# A nanobody against a helical DUF1825 domain

A tyrosine stands out from one helix of our target, a DUF1825 domain-containing protein from Eurybiavirus. Its ring offers a flat surface to lean against, and its hydroxyl offers a hydrogen bond. Beside it lies a hydrophobic hollow between helices, rich in methionine and leucine.

Here is the target: MKFFQSEVVQQELHQMQELYMDINKMGLMLSLDQKKEQLQKMMRLIEIQQTMYMRVSLSEDPEAKKLVDQVKNAAAMLGMPKEEIGPQFYDKLKENVRKMMKELPE

And here is the starting nanobody: QVQLQESGGGLVMTGGSLRLSCAVSGRTSSLSTLAWFRQAPGKEREFVSGMGASSGVTYSADSVKDRFTISRDKTKNTVYLQMNSLKPEDTAVYYCAAAGLLLLFGLEDPKNWNYWGQGTQVTVSS

Structure prediction before any mutation:
């Protein structure tokens, strides 16, 4: 069973890459409207990553298992304990973004 | 706003060692991660080794994990790649890379890295 042959998986990988590129193009000097847009894209990016994490965690494909390991190692590089990586990790990230959105002037 | 410049490449014999350097300048405080990639002739650019800019935690590709070590000297704003037990298969142009935002899915995908050096050639002879 080839994990990466799934049309849904490929679509979600594509969406993640597009969102990542969009966020990176926005730079650092953002208007209020641009900051709201960036946070919405970050929220969507976190949601897709959470969905993909669940898919790779449930897959028996060796390539998907390697991806889980890469995600944990990437998180560790960012200073997060590997033991804390799981569904609750992404919930915490989403909560932080929601908090930032509520703190914007409006 | 970040510039990367590699150095230290050259010709080395099989079994030898080489240390690559990457001078990092500009707004380095905005970086989350640093890495080395390489590209052999006729092949796509591949991830070699990476590290967290603040955490210092490292991760290396399986093909090099027991032979190559990434490190950083913050006082000199320099990233290193120590390469030991070199093989002809390690012949490539080596690139220093950095990212401000790291996508957890796709750590090894070059498209997810914002800043790149111009590369330094490493040639491993028999």
């Amino acid at each position: 069973m080839k994990f990466f042959q799934s049309e849904v998986v490929q679509q979600e990988l594509h969406q993640m890459q597009e969102l990542y590129m969009d966020i990176n193009k926005m730079g650092l000097m953002l208007s209020l409207d641009q900051k709201k847009e960036q946070l919405q894209k970050m929220m969507r990016l976190i949601e897709i990553q959470q969905t993909m994490y669940m898919r790779v965690s449930l897959s028996e494909d060796p390539e998907a298992k390697k991806l889980v390991d890469q995600v944990k190692n990437a998180a560790a590089m960012l200073g997060m304990p590997k033991e804390e990586i799981g569904p609750q990790f992404y919930d915490k990230l989403k909560e932080n973004v929601r908090k930032m959105m509520k703190e914007l002037p409006e | 706003q970040v510039q990367l410049q590699e150095s230290g490449g050259g010709l080395v014999m099989t079994g030898g060692s080489l240390r690559l350097s990457c001078a990092v300048s500009g707004r380095t405080s905005s970086l989350s991660t640093l890495a080395w990639f390489r590209q052999a002739p006729g092949k796509e650019r591949e991830f070699v080794s990476g590290m967290g800019a603040s955490s210092g935690v490292t991760y290396s590709a399986d093909s090099v994990k027991d032979r190559f070590t990434i490190s950083r000297d913050k006082t000199k704003n320099t990233v290193y790649l120590q390469m030991n037990s070199l093989k002809p298969e390690d012949t490539a142009v080596y690139y220093c890379a950095a990212a401000g935002l790291l996508l957890l899915f796709g750590l090894e995908d070059p498209k997810n890295w914002n800043y790149w050096g111009q590369g330094t050639q490493v040639t491993v002879s028999s």

Nothing we discuss is measured: the structures are computed, and the effect of each substitution is inferred from how a predictive model rates the interface. Residues are numbered sequentially along each chain, without an antibody numbering scheme.

That tyrosine is target Y20. At the start, the binder's CDR3 lies against it and pushes a hydrophobic tip, L102 through F105, in among the helices. CDR1 and CDR2 gather around target M77. We compare each trial with the working design, the best one up to that point.

## The CDR3 tip and its neighbours

Trial 1 is S55→F/L104→E/L107→F, and it brings a large predicted loss. In the starting design, binder S55 hydrogen-bonds to the backbone of target M77, L104 nestles among target V71, A74, A75 and F89, and L107 covers target A74 and M77. The variant has no reliable placement. Burying a glutamate is a plausible cost, but we cannot separate the three substitutions.

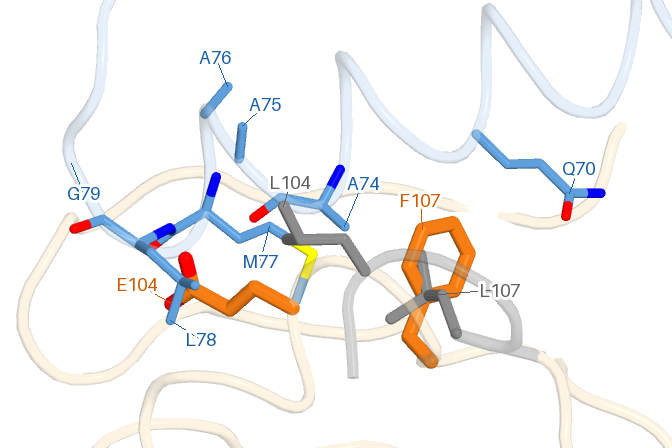
L104→E and L107→F, laid onto the earlier design's pose near target A74, A75, M77 and L78, with old side chains gray, new ones orange and target residues blue. Throughout, dashed lines are the polar contacts of just the one model drawn; the text counts only contacts that most of the models share.

With Y59→F/L104→R/L107→Y, trial 2, predicted affinity decreases sharply, and again the model cannot settle on a complex. Binder Y59, next to target N73, gives up its hydroxyl, and position 107 grows a ring. Both trials put a charge at 104, which suggests, without isolating it, that this spot prefers a hydrocarbon.

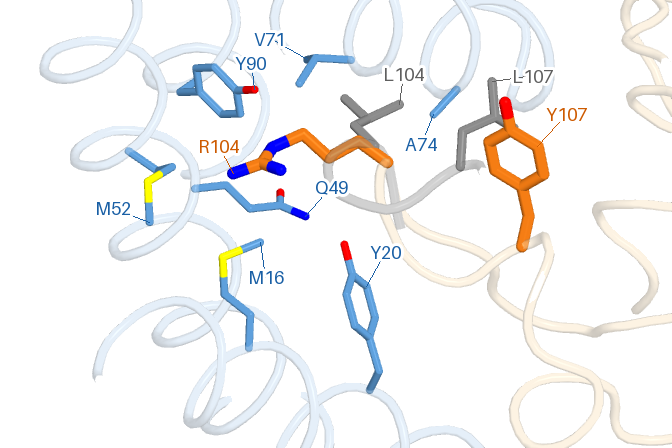
L104→R and L107→Y, with target Y20, Q49, V71 and A74.

Trial 3, L107→E alone, is predicted to be severely damaging. The leucine's nonpolar contact with target A74 and M77 may matter to this design, though with no dependable pose we cannot say what the glutamate does instead.

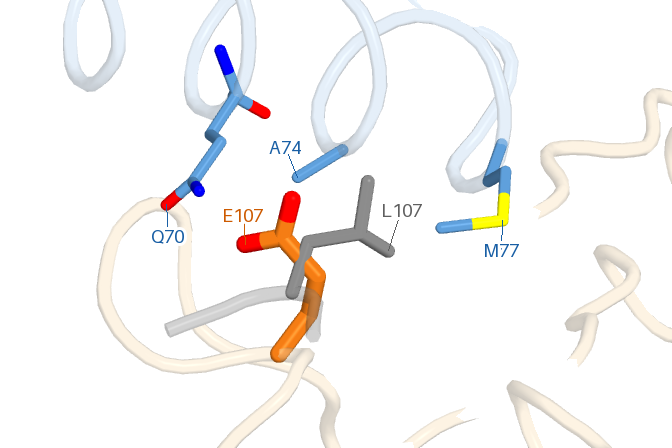
L107→E, with target Q70, A74 and M77.

In trial 4, T33→I in CDR1 is predicted to be tolerated, with no clear change. The threonine touches target M77, whereas the isoleucine reaches target L78. Binder Y59 picks up M77, but binder L102 and L103 shed some contacts, so the effects may cancel. We keep the starting design.

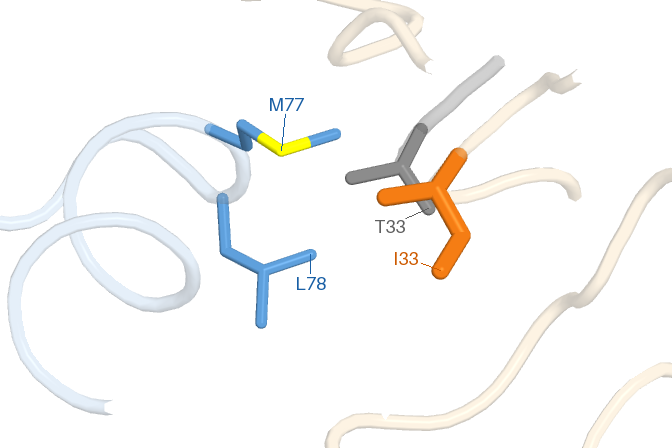
T33→I, with target M77 and L78.

## CDR3 along the tyrosine's helix

Trial 5, L101→S, gives a predicted gain. The leucine rests against target Y20 and I23, with its backbone hydrogen-bonded to Y20. The serine gives up I23, stays against Y20 and bonds to that residue's backbone. Further along, the backbones of binder L102 and F105 find hydrogen bonds to target Q49 and Y20, respectively. Perhaps a smaller side chain lets the loop settle differently. S101 enters the working design.

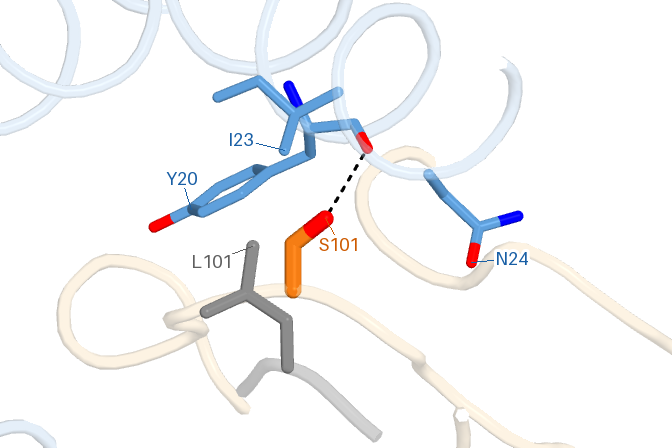
L101→S, with target Y20, I23 and N24.

N114→R, trial 6, makes a poorer predicted binder. Like the asparagine, the arginine lies against target N24, and it even adds a hydrogen bond to that backbone. But next door, binder Y115 loses its own hydrogen bond and contact with N24. The long side chain may be displacing a more useful partner.

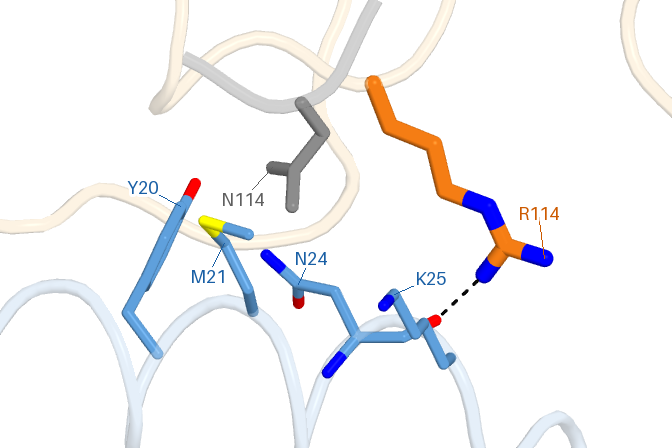
N114→R, with target Y20, M21, N24 and K25.

For trial 7, L102→W, predicted affinity decreases. The tryptophan reaches target L78, but the backbone hydrogen bond from binder 102 to target Q49 disappears, and binder Y115 again leaves target N24. Other hydrogen bonds form to N24, apparently without making up the difference. The indole may be too bulky for this loop position.

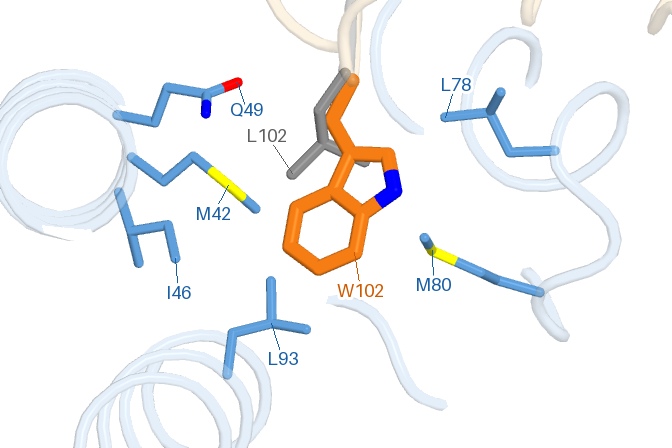
L102→W, with target M42, I46, Q49 and L78.

## Around target M77

Trial 8 puts S55→R into CDR2, and the predicted loss is large. The short serine delivers a hydrogen bond to the backbone of target M77, near the end of its helix. Arginine only grazes target G79, and the bonds from binder L102 to target Q49 and from binder Y115 to target N24 go too. A small hydroxyl seems to suit this spot much better than a long, charged chain.

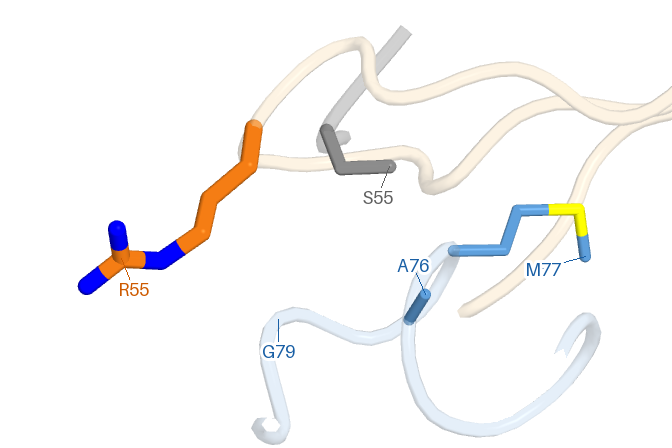
S55→R, with target A76, M77 and G79.

Trial 9 revisits T33→I, now with S101 present, and it is predicted to be advantageous. Here the threonine only brushes target M77 and L78, while isoleucine sits firmly against both, a natural match for two greasy side chains. Binder Y59 also gains M77, and binder L102 meets target M42 and L45. So a substitution that was neutral in one background helps in another, and we carry I33 forward.

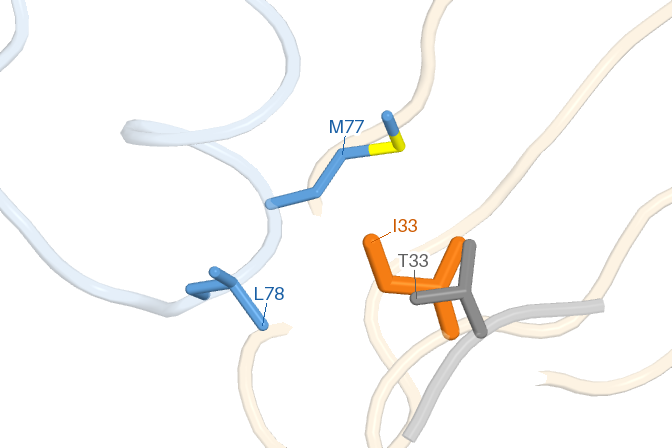
T33→I, with target M77 and L78.

We return to L107→E in trial 10, and predicted affinity decreases steeply. This time there is a pose to read. The glutamate keeps target A74 but trades target M77 for Q70. Meanwhile, binder I33 lets go of target L78, and binder L102 of target M42 and L45. In this background, the change seems to unsettle hydrophobic contacts well beyond its own position.

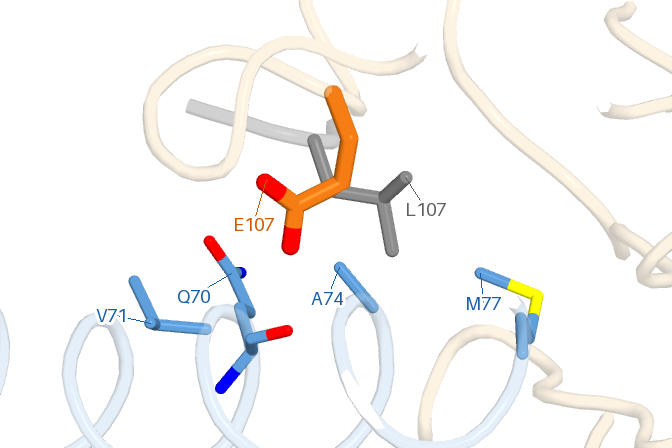
L107→E, with target Q70, V71, A74 and M77.

V57→T, trial 11, leaves predicted affinity essentially unchanged. Threonine has nearly the shape of valine and touches the same target residues, A76 and M77. Its hydroxyl makes no evident difference, and the working design keeps valine.

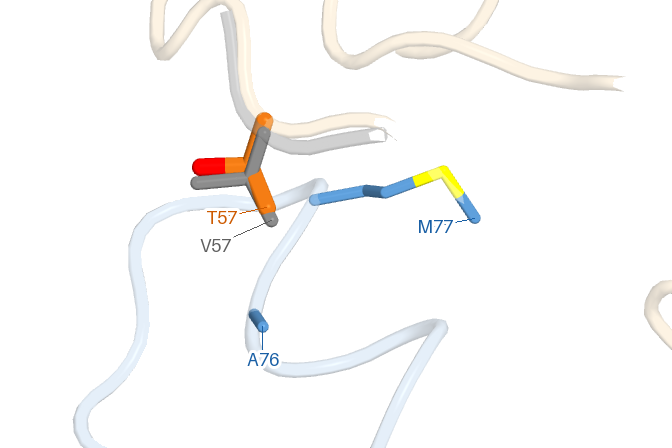
V57→T, with target A76 and M77.

## The base and middle of CDR3

Trial 12, Y115→N, produces a predicted loss. The tyrosine both leans on target N24 and hydrogen-bonds to it, while the shorter asparagine holds no lasting contact with the target. Binder N114 also loses a bond to the backbone of target Y20. Being polar is probably not enough here, because the side chain also needs reach.

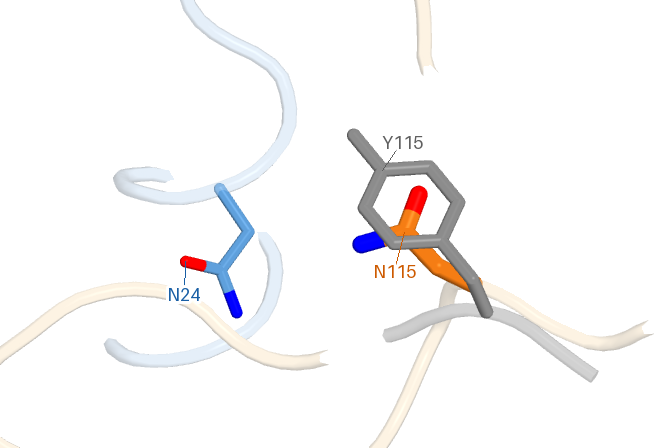
Y115→N, with target N24.

L103→Q, in trial 13, is a far poorer predicted binder. Both side chains lie against target Y20, so the local contact does not explain the result. Farther away, binder R27, I33 and Y59 lose target L28, L78 and M77, respectively. One reading is that leucine against the aromatic ring helps position the whole binder, and a polar amide does this less well.

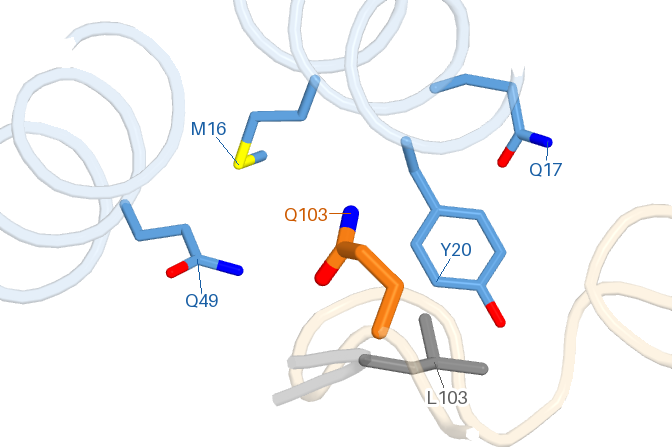
L103→Q, with target M16, Q17, Y20 and Q49.

Trial 14 combines L102→V/W113→D/Y115→T and is predicted to be highly damaging. It shortens the leucine that meets target M42, L45 and I46, replaces a tryptophan at the fringe of target M21 with an acid, and removes the tyrosine bonded to target N24. No trustworthy complex emerges, and any of the three could contribute.

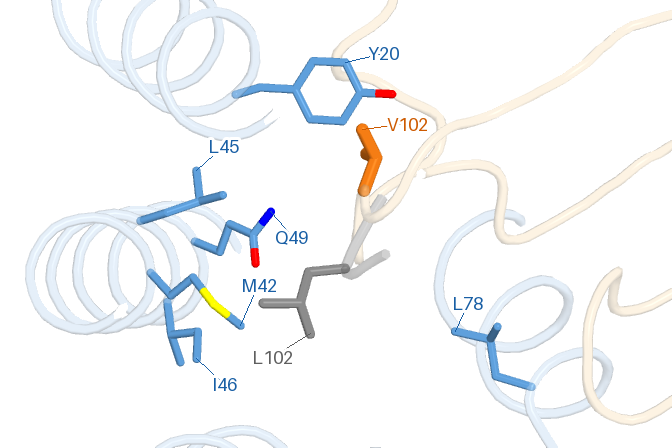
L102→V, with target M42, L45, I46 and Q49.

G50→N/L103→Y/F105→L, trial 15, leads to a large predicted loss, with the binder's position left uncertain. In the working design, binder F105 fills a pocket of target L13, M16, M52, V56, L67 and V71, and leucine would probably fill it less completely. But the binder also gains bulk at 103, beside target Y20, and at 50, near target M77, so the cause stays open.

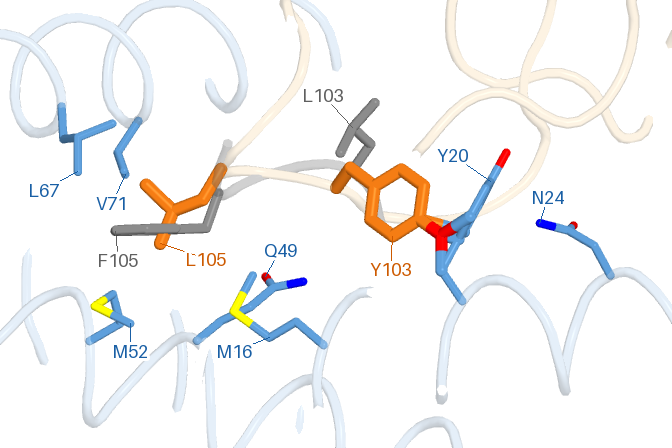
F105→L and L103→Y, with target M16, Y20, M52, L67 and V71.

With W113→L in trial 16, predicted affinity decreases greatly. The tryptophan hardly meets target M21, and the leucine makes no persistent target contact, so direct contact explains little. Notice, though, that binder L102 loses target M42, L45 and its bond to Q49. The tryptophan may support the shape of CDR3 from within the nanobody.

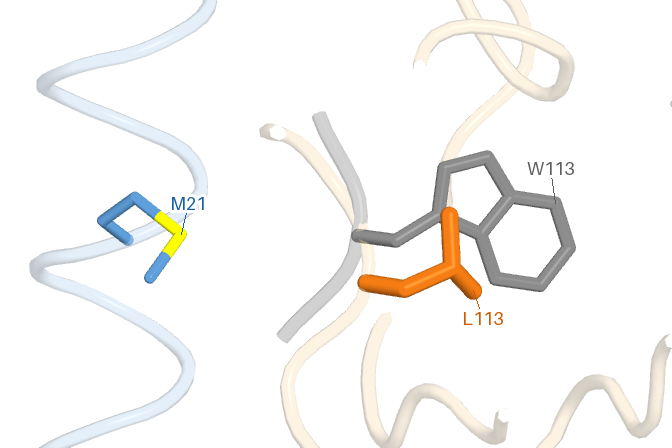
W113→L, with target M21.

Trial 17, V57→I/L103→Y/L107→H, yields a much poorer predicted binder. Locally, all looks well: binder I57 retains target A76 and M77, binder Y103 retains target Y20, and binder H107 keeps the leucine's partners while adding a bond to the backbone of target Q70. Yet binder L102 again loses target M42, L45 and Q49. That shift may be the cost, though we cannot assign it to one substitution.

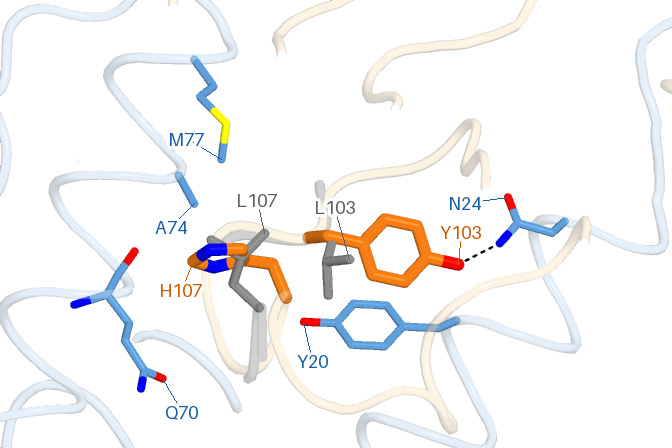
L107→H and L103→Y, with target Y20, Q70, A74 and M77.

## The edges of the interface

In trial 18, L31→I in CDR1 is predicted to be neutral. Neither isomer stays in contact with the target, so moving the branch of the side chain has little to act on. The working design keeps leucine.

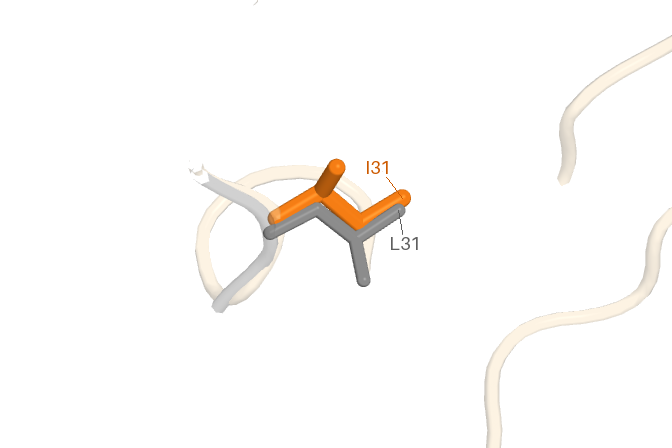
L31→I, with no target residue close enough to be drawn.

Trial 19 is V57→T/S101→P/L107→E, and predicted affinity increases. Binder S101 has by now no steady hold on the target, whereas proline touches target I23 and may stiffen the loop. Binder T57 keeps target A76 and M77, binder E107 trades target M77 for Q70, and binder L104 gains target M80.

On their own, V57→T is neutral and L107→E is strongly damaging in the predictions. It is tempting to credit the proline, but it is never tried alone, so the gain belongs to the combination. All three substitutions are carried forward.

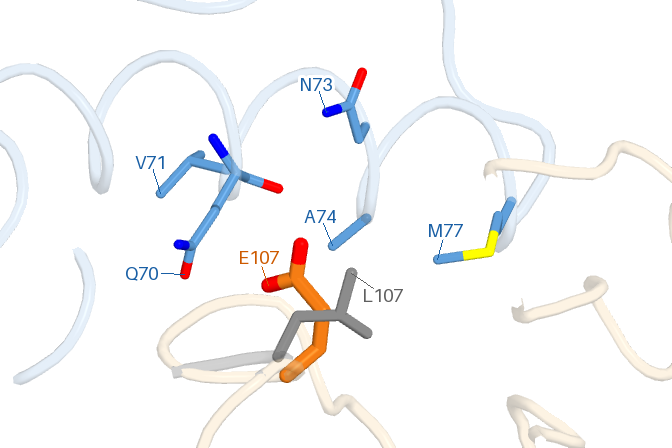
L107→E, with target Q70, V71, N73, A74 and M77.

## The whole interface

The design from trial 19 is the best overall. It carries T33→I/V57→T/L101→P/L107→E, has a confidently modelled interface, and is a far better predicted binder than the start.

Its sequence is: QVQLQESGGGLVMTGGSLRLSCAVSGRTSSLSILAWFRQAPGKEREFVSGMGASSGTTYSADSVKDRFTISRDKTKNTVYLQMNSLKPEDTAVYYCAAAGPLLLFGEEDPKNWNYWGQGTQVTVSS

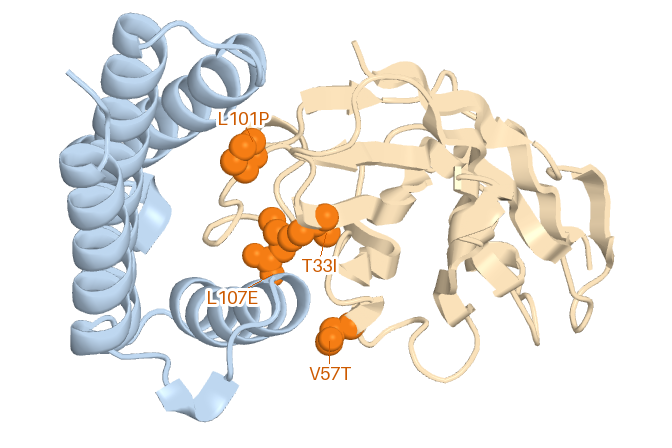
The whole final complex, with the target pale blue, the binder pale orange and the side chains that differ from the start as orange spheres.

So what does this target want? The predictions favor a hydrophobic CDR3 tip. Binder L102 meets target M42, L45 and I46, with its backbone bonded to Q49, and binder L103 lies against target Y20. Binder L104 covers target A75, L78 and M80, while binder F105 fills the pocket around target M16, M52, V56, L67 and V71. The case for those last two rests on their contacts and on combined substitutions only.

Around target M77, the predictions favor isoleucine at binder 33, a small hydrogen-bonding serine at 55, and either valine or threonine at 57. Along the target's Y20 helix, they favor a compact residue at binder 101, asparagine at 114, and a tyrosine at 115 that can reach target N24. Binder W113 is worth keeping despite its minimal contact.

They argue against arginine at binder 55 or 114, tryptophan at 102, glutamine at 103 and, less certainly, any charge at 104. At binder 107, they favor leucine over glutamate as a single choice, and glutamate appears in a better predicted binder only alongside T57 and P101.